Biochemist: The target is a response regulator from Gammaproteobacteria, or possibly one domain of it: MFAKRYYLEQLNKVENDLLIDRNSIKIAIIDDKEVPYLDSLRRSGYNVQHYKDIEDFDMLKAYSVIVCDIKGVGKSFGSKLEGAYIIKEARKLYPEKYIIAMSSAVYKISVAKVIGVADDKIIRDVDVDKVLDSIDTAVNTMRSNRLRWLRLRDNLLNTHNVDIYDVWKIEQAFIVAMINKDKTKLEKNKTINHANDLVKGLLINFISGIIF

The starting design is a nanobody: QVQLQESGGGLVQPGGSLRLSCAASGFTFDRYSMSWVRQAPGEGREWVSYIKHEFDVTYYADSVKGRFTIARDNVKNTLYLLMDSLKSDDTAVYYCARSIRTFEGYGSLEMLDVWGQGTQVTVSS

The predicted pose of the binder on its target:
Amino acid sequence: MFAKRYYLEQLNKVENDLLIDRNSIKIAIIDDKEVPYLDSLRRSGYNVQHYKDIEDFDMLKAYSVIVCDIKGVGKSFGSKLEGAYIIKEARKLYPEKYIIAMSSAVYKISVAKVIGVADDKIIRDVDVDKVLDSIDTAVNTMRSNRLRWLRLRDNLLNTHNVDIYDVWKIEQAFIVAMINKDKTKLEKNKTINHANDLVKGLLINFISGIIF
Amino acid sequence: QVQLQESGGGLVQPGGSLRLSCAASGFTFDRYSMSWVRQAPGEGREWVSYIKHEFDVTYYADSVKGRFTIARDNVKNTLYLLMDSLKSDDTAVYYCARSIRTFEGYGSLEMLDVWGQGTQVTVSS
Repeated sequence: MFAKRYYLEQLNKVENDLLIDRNSIKIAIIDDKEVPYLDSLRRSGYNVQHYKDIEDFDMLKAYSVIVCDIKGVGKSFGSKLEGAYIIKEARKLYPEKYIIAMSSAVYKISVAKVIGVADDKIIRDVDVDKVLDSIDTAVNTMRSNRLRWLRLRDNLLNTHNVDIYDVWKIEQAFIVAMINKDKTKLEKNKTINHANDLVKGLLINFISGIIF
Repeated sequence: QVQLQESGGGLVQPGGSLRLSCAASGFTFDRYSMSWVRQAPGEGREWVSYIKHEFDVTYYADSVKGRFTIARDNVKNTLYLLMDSLKSDDTAVYYCARSIRTFEGYGSLEMLDVWGQGTQVTVSS
């Protein structure tokens, strides 16, 4: 008797039948200055929290979209990279989250390479409509559990060299969880529970962010 | 009409060089990350190289690192693949492909929404 196989394209129907409310997608803006478009974002229905700085990365677990200024933040970490350090470390810890670099100033090519792990860039002095377009793209990406999984899967395979059969088994459990709108069996998955601590942590963070 | 058109393929001897071009039209080219993907006869598609829409960030498959260079010209709406030190294993149809805006990752062919027709590269002695 062969085990049933599932394919990611089965999720296209599930997502068409369910739209996660954009207010369920939490956005952190890390900027030591006033955020001039904050009210516009809130009026547009986005769930936004402004932080003047952060002292650790654990608080970012609660957010699917992270907007981080390159300058004036990251003081607690003792890094000359300032906000670029936050962007770099957030990408390592949260490979599936959407990260936007915010810039209002000229920066060195060396800083540009460090922030290159981000998904997009916003220029502070740009038209509000361009900011809203970038945020809308980020939120729409994070509204899709399938896209979040593909982002994590890429990281597991290409950065952590996780065995492709193990990734496939986890993906099978993920697809079943999406079809059934129930992540209980995914949370108990044996392949996840036997992964090394780093990989297990990435998967647990991903699963905690699944919204139906 | 959204369109990608490759050119620059051909027959070359081992150790030779080629430059592939991909002309893009019908969309805002500088908002999209782009890839080169190749397919050898009888094989699946292989992700060759990727360039982000921002940050001057590039990625390469291990099989081509140090030999291939991806570049883009956002004024001319053109993607390039500069291929040096070509080997017989590089023989394939090379495709230019556009990433959907909601995905900024290397290696996921599922997330490439526009493909060119391909250009043949043949490396033969």

How does it sit on the target?

Structural biologist: Every structure and binding change here is computed, not measured. Numbering is sequential along each chain, with no antibody scheme.

In the binder's CDR2, F55 rests against target I115, G116, A118, D120 and K121. Binder K52 hydrogen-bonds to the backbone of G116 and A118, H53 bonds to D120, and E54 pairs with K121. From CDR1, R31 forms a salt bridge with D120.

CDR3 lies against the target's helices. Its R101 and E110 form salt bridges with D133 and R153 respectively, while F103 and M111 both contact L150.

Biochemist: What does R101L/E110W do in the first round?

Structural biologist: It is predicted to be damaging relative to the start, our baseline. Hydrophobic side chains cannot keep the salt bridges to target D133 and R153, which may explain the loss. The variant has no reliable placement, so its new contacts are unknown.

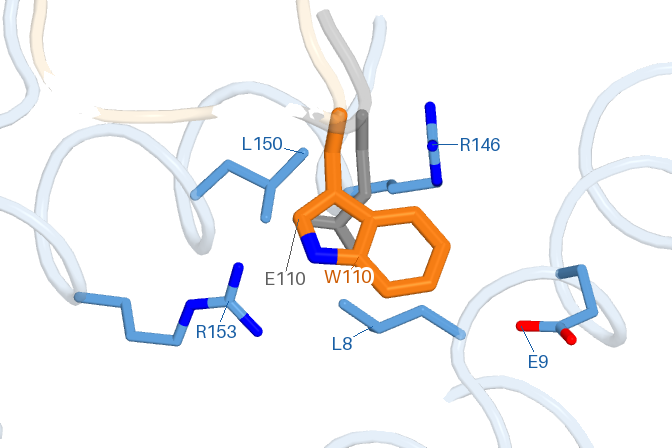
E110W is laid onto the earlier pose, with the old side chain gray, the new one orange, and target residues including L8, L150 and R153 blue. Each close-up shows one of several predicted models, with close polar atoms joined by dashes; the text goes by what most predictions agree on, which may be fewer bonds.

Biochemist: What about F55Q/R101Y?

Structural biologist: That pair is also predicted to be damaging. Polar glutamine replaces the ring lying on target I115 and G116, and tyrosine lacks the charge that pairs with D133. Either could matter, but the binding arrangement is too uncertain to say.

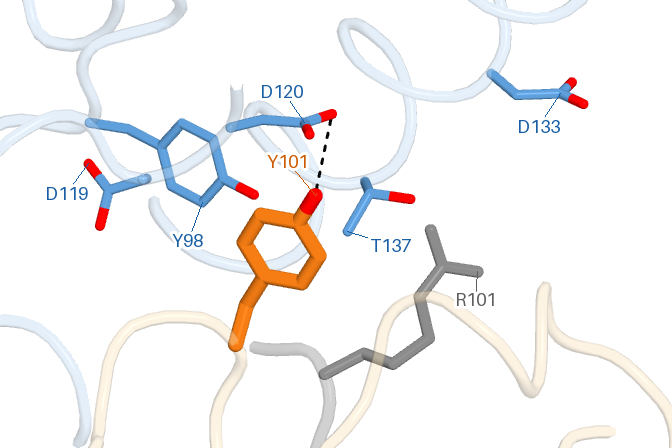
R101Y is shown with target Y98, D133 and T137.

Biochemist: And F55L/I100L?

Structural biologist: The prediction is a damaging change. Leucine keeps binder position 55 hydrophobic but gives up the broad, flat ring, while I100 only grazes target L147 to begin with. Shape may matter here, though no dependable pose confirms it.

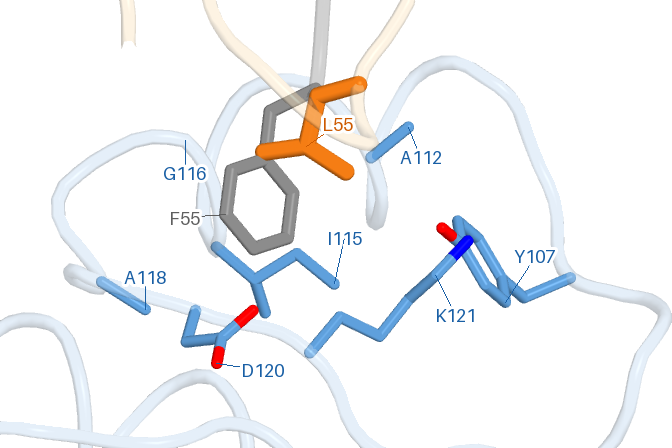
F55L appears beside target I115, G116, A118, D120 and K121.

Biochemist: How does E54R fare alone?

Structural biologist: It is predicted to be damaging. The original glutamate forms a salt bridge with target K121, and arginine would bring a like charge toward that lysine. Repulsion is a reasonable inference, although the variant cannot be placed with confidence.

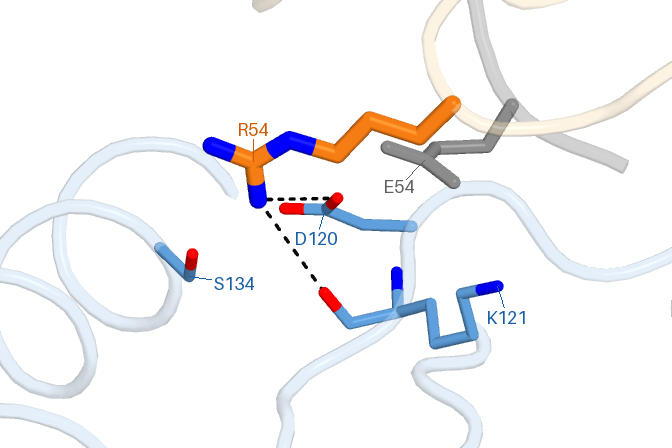
E54R is shown with target D120, K121 and S134.

Biochemist: What happens with H53L/R101K?

Structural biologist: Together they are predicted to be damaging. Leucine cannot make histidine's hydrogen bond to target D120. Lysine stays positive but lacks arginine's forked end for engaging D133. With two substitutions and an uncertain pose, neither can be singled out.

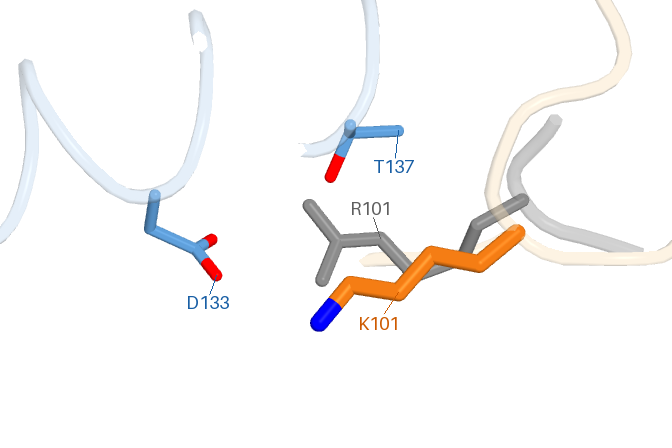
R101K is laid onto the earlier pose beside target D133 and T137.

Biochemist: And I100K/R101L?

Structural biologist: This is expected to be damaging too. The positive charge moves one place along CDR3, from the partner of target D133 to a position near hydrophobic L147. It apparently cannot compensate from there, though the new contacts are unresolved.

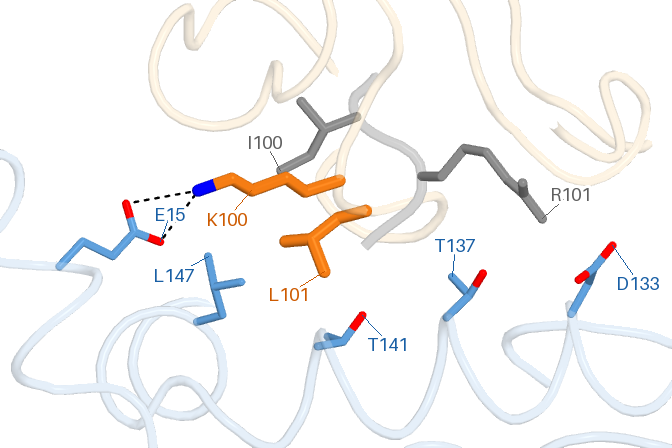
I100K and R101L appear with target D133, T137, T141 and L147.

Biochemist: What does F55W/Y106N give?

Structural biologist: It comes out as damaging in the prediction, with no trustworthy pose. Tryptophan may fit poorly where phenylalanine lies on the target around G116. Asparagine also removes a ring that brushes target D154 and N158.

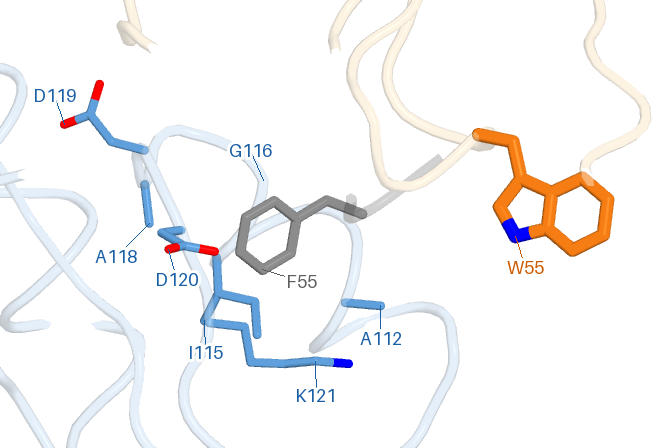
F55W is laid onto the earlier pose near target I115, G116, A118 and K121.

Biochemist: How about H53A/R101N?

Structural biologist: The pair is predicted to be damaging. Alanine cannot hydrogen-bond through its side chain to target D120, and short, neutral asparagine cannot form a salt bridge with D133. Both acids may lose a partner, but where this variant sits is unclear.

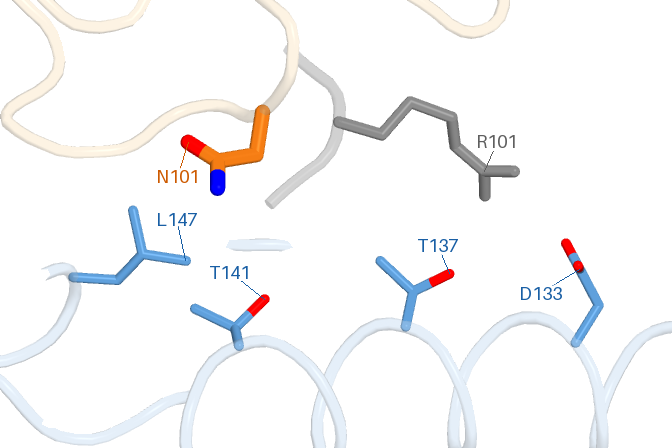
R101N is laid onto the earlier pose near target D133, T137 and T141.

Biochemist: What does Y106A do by itself?

Structural biologist: It is predicted to be tolerated, with essentially no change, so the start remains the baseline. Alanine, like tyrosine, only skims target D154 and N158. The ring seems dispensable here, which casts suspicion on F55W in the earlier pair, although asparagine need not behave like alanine.

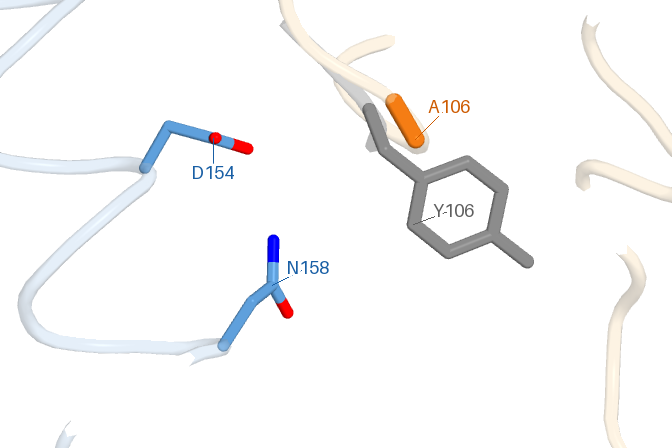
Y106A is shown with target D154 and N158.

Biochemist: And S108R?

Structural biologist: A damaging effect is predicted. The binder's serine lies at the edge of contact with target L150, R153 and D154. Arginine could crowd that space or repel R153, but there is no credible pose to check this against.

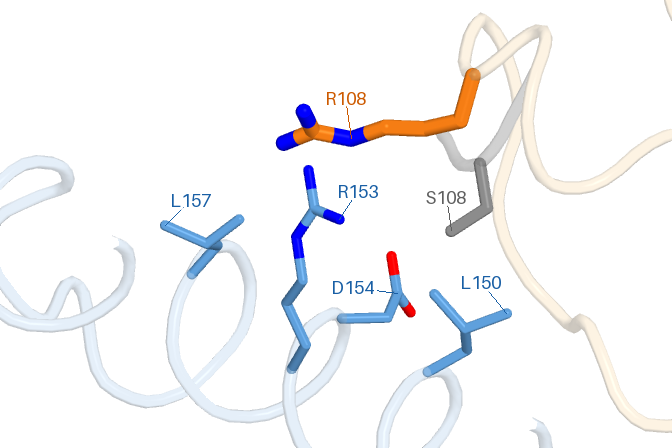
S108R appears beside target L150, R153, D154 and L157.

Biochemist: What happens with T102G?

Structural biologist: It is predicted to be strongly advantageous and becomes the baseline. Threonine packs against target T141 and bonds to it through the backbone. Glycine gives up both contacts and makes a backbone hydrogen bond to target R151 instead. Removing the branched side chain may let CDR3 settle into a better conformation.

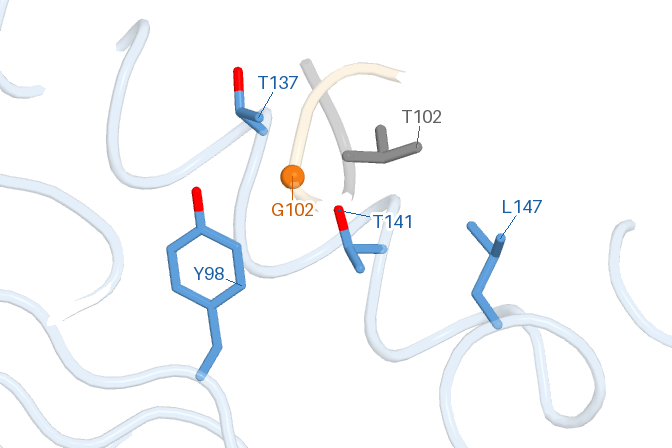
T102G is shown with target Y98, T137, T141 and L147.

Biochemist: On that baseline, what does G102S/S108N do?

Structural biologist: It is predicted to be tolerated, about level with the baseline, and is not carried forward. Binder S102 keeps the backbone bond to target R151, hydrogen-bonds to T141, and packs against T141 and L147. N108 only brushes target R153. Glycine and serine share the R151 bond and a lack of branching, so those may matter more than touching T141.

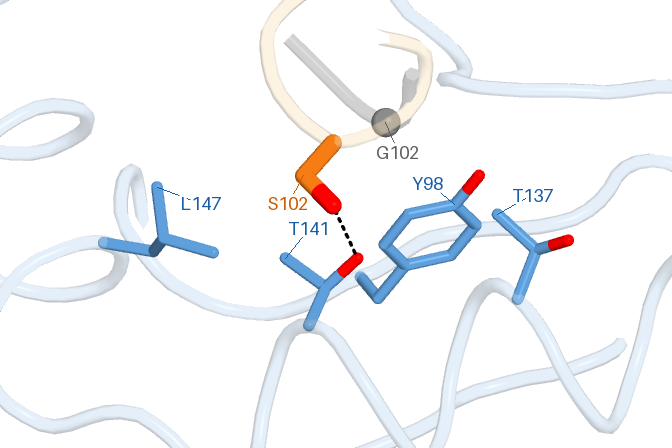
G102S appears with target Y98, T137, T141 and L147.

Biochemist: What about R101S?

Structural biologist: That substitution is predicted to be severely damaging. In the baseline, arginine pairs with target D133 and both bonds to and packs against T137, whereas serine scarcely reaches R151. Binder R31 also loses a salt bridge it has with D133 in this baseline, and binder E54 ends up near the like-charged D120. The arginine seems to help position the other loops.

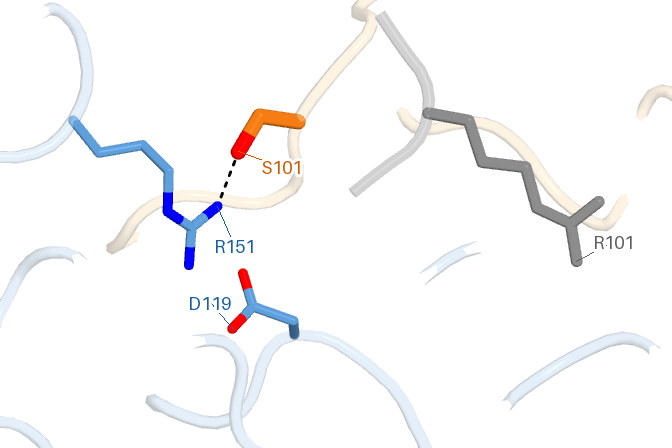
R101S is shown near target D119 and R151, with the old binder laid onto the new pose.

Biochemist: And S108A?

Structural biologist: The prediction is strongly damaging, and no reliable pose emerges. Serine's faint contacts with target R153 and D154 do not explain so large an effect. Since arginine also fares poorly and asparagine is tolerated alongside G102S, the position may prefer a compact, neutral polar group.

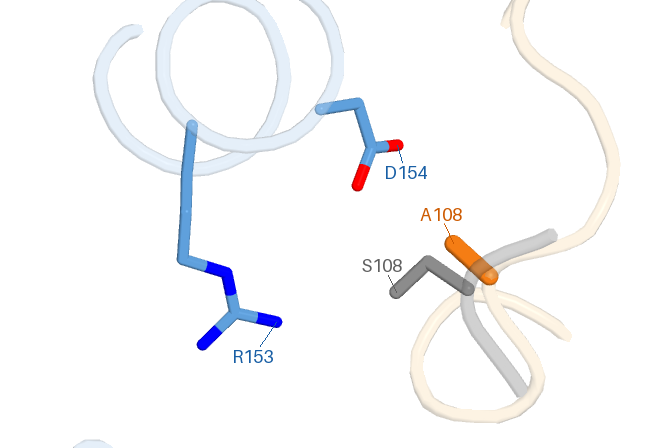
S108A is laid onto the earlier pose beside target R153 and D154.

Biochemist: How does E54V/E104T fare?

Structural biologist: It is predicted to be highly advantageous, and both substitutions join T102G in the baseline. Binder V54 trades the salt bridge with target K121 for packing against D120. T104 keeps glutamate's contact with target D119 and adds a hydrogen bond to it, while binder F103 regains packing on L150.

Removing two negative charges beside the acidic D119 and D120 plausibly eases repulsion, and valine, unlike arginine, brings no positive charge toward K121. Each substitution's share is unknown.

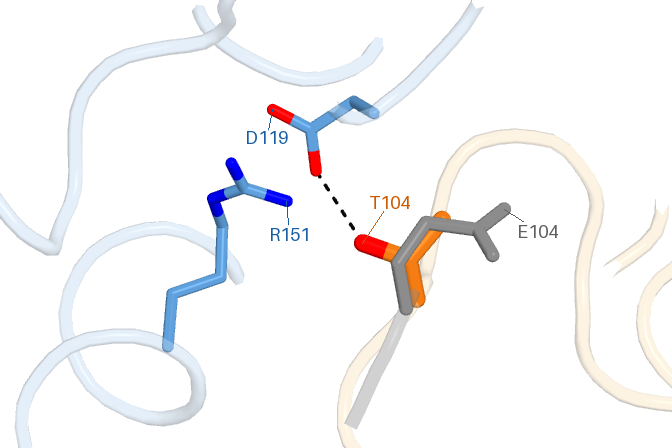
E104T is shown with target D119 and R151.

Biochemist: What does V57I/M111A do?

Structural biologist: This pair is predicted to be advantageous and is carried forward. Isoleucine rests on target G116 just as valine does. Alanine gives up methionine's packing against target L147 and L150, keeping only a slight touch on L150. Meanwhile binder S108 gains hydrogen bonds to R153 and D154, and binder E110 gains packing on L8. A smaller side chain may let its neighbours approach more closely.

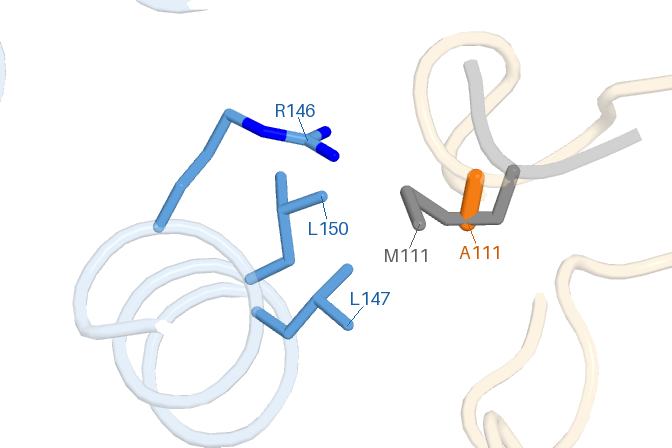
M111A appears beside target R146, L147 and L150.

Biochemist: And F103S/E110M?

Structural biologist: It is predicted to be very damaging. Serine loses the ring's packing against target L150 and R151, and methionine lies against R153 without a salt bridge. Further away, binder H53 switches from D120 to the backbone of D119, V54 leaves D120, and R101 loses its bridge to D133. The disturbance looks widespread and cannot be assigned to either substitution alone.

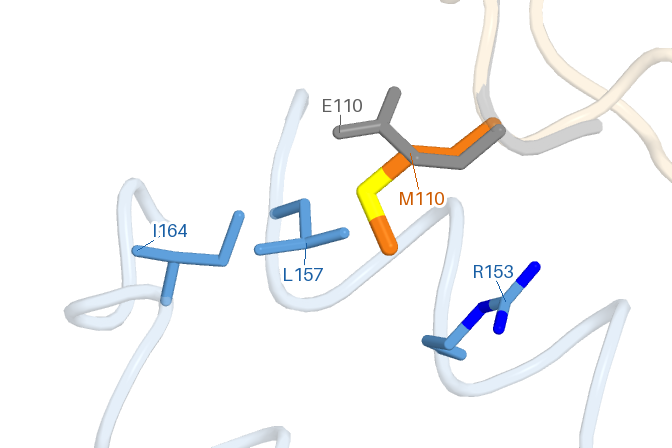
E110M is shown near target R153, L157 and I164, with the old binder laid onto the new pose.

Biochemist: What happens with A111M?

Structural biologist: Restoring methionine is predicted to be damaging, so alanine stays. Methionine packs against target L150, binder R31 gains a hydrogen bond to S134, and the G102 backbone gains one to R151. However, binder I100 loses its packing on L147, S108 its bond to D154, and E110 its contact with L8. This round isolates position 111 and suggests that bulk there costs its neighbours more than it contributes.

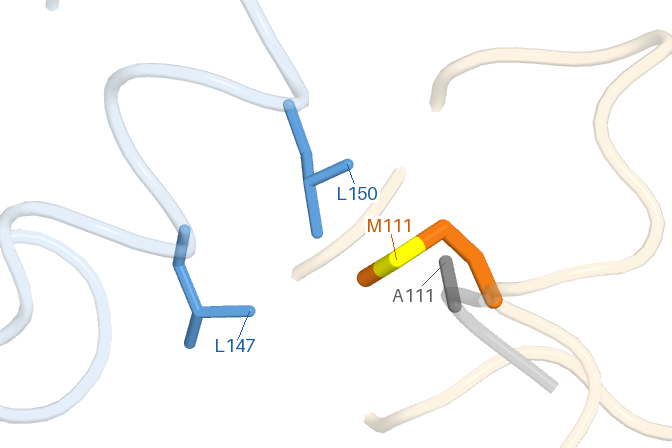
A111M appears with target L147 and L150.

Biochemist: Which design ranks highest overall?

Structural biologist: The one carrying E54V/V57I/T102G/E104T/M111A, which is predicted to bind far better than the start: QVQLQESGGGLVQPGGSLRLSCAASGFTFDRYSMSWVRQAPGEGREWVSYIKHVFDITYYADSVKGRFTIARDNVKNTLYLLMDSLKSDDTAVYYCARSIRGFTGYGSLEALDVWGQGTQVTVSS

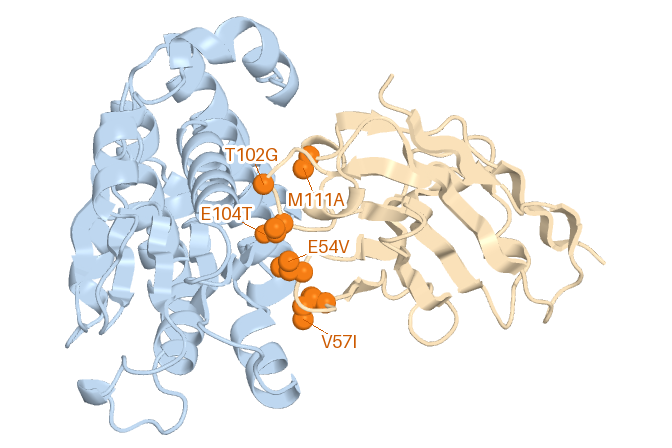
The whole final complex shows the target in pale blue and the binder in pale orange, with side chains that differ from the start as orange spheres.

Biochemist: What does this target want from a binder?

Structural biologist: The predictions favor arginine at binder position 101, joining R31 at target D133. They also favor keeping F55 on the patch around target G116, F103 against L150 and R151, H53 bonded to D120, and E110 paired with R153, although those four are only changed in pairs. Binder K52 bonds to the target backbone but is never varied.

Around that core, they favor neutral residues facing target D119 and D120, here V54 and T104 together. In CDR3 they prefer glycine or serine at 102, a compact polar residue at 108, and alanine over methionine at 111. Isoleucine fits at 57, though its own benefit is unknown.

They disfavor replacing R101, putting arginine at 54 or 108, and trimming S108 to alanine. At 102 and 111, the predictions reward leaving the loop room, even at the cost of side-chain contact.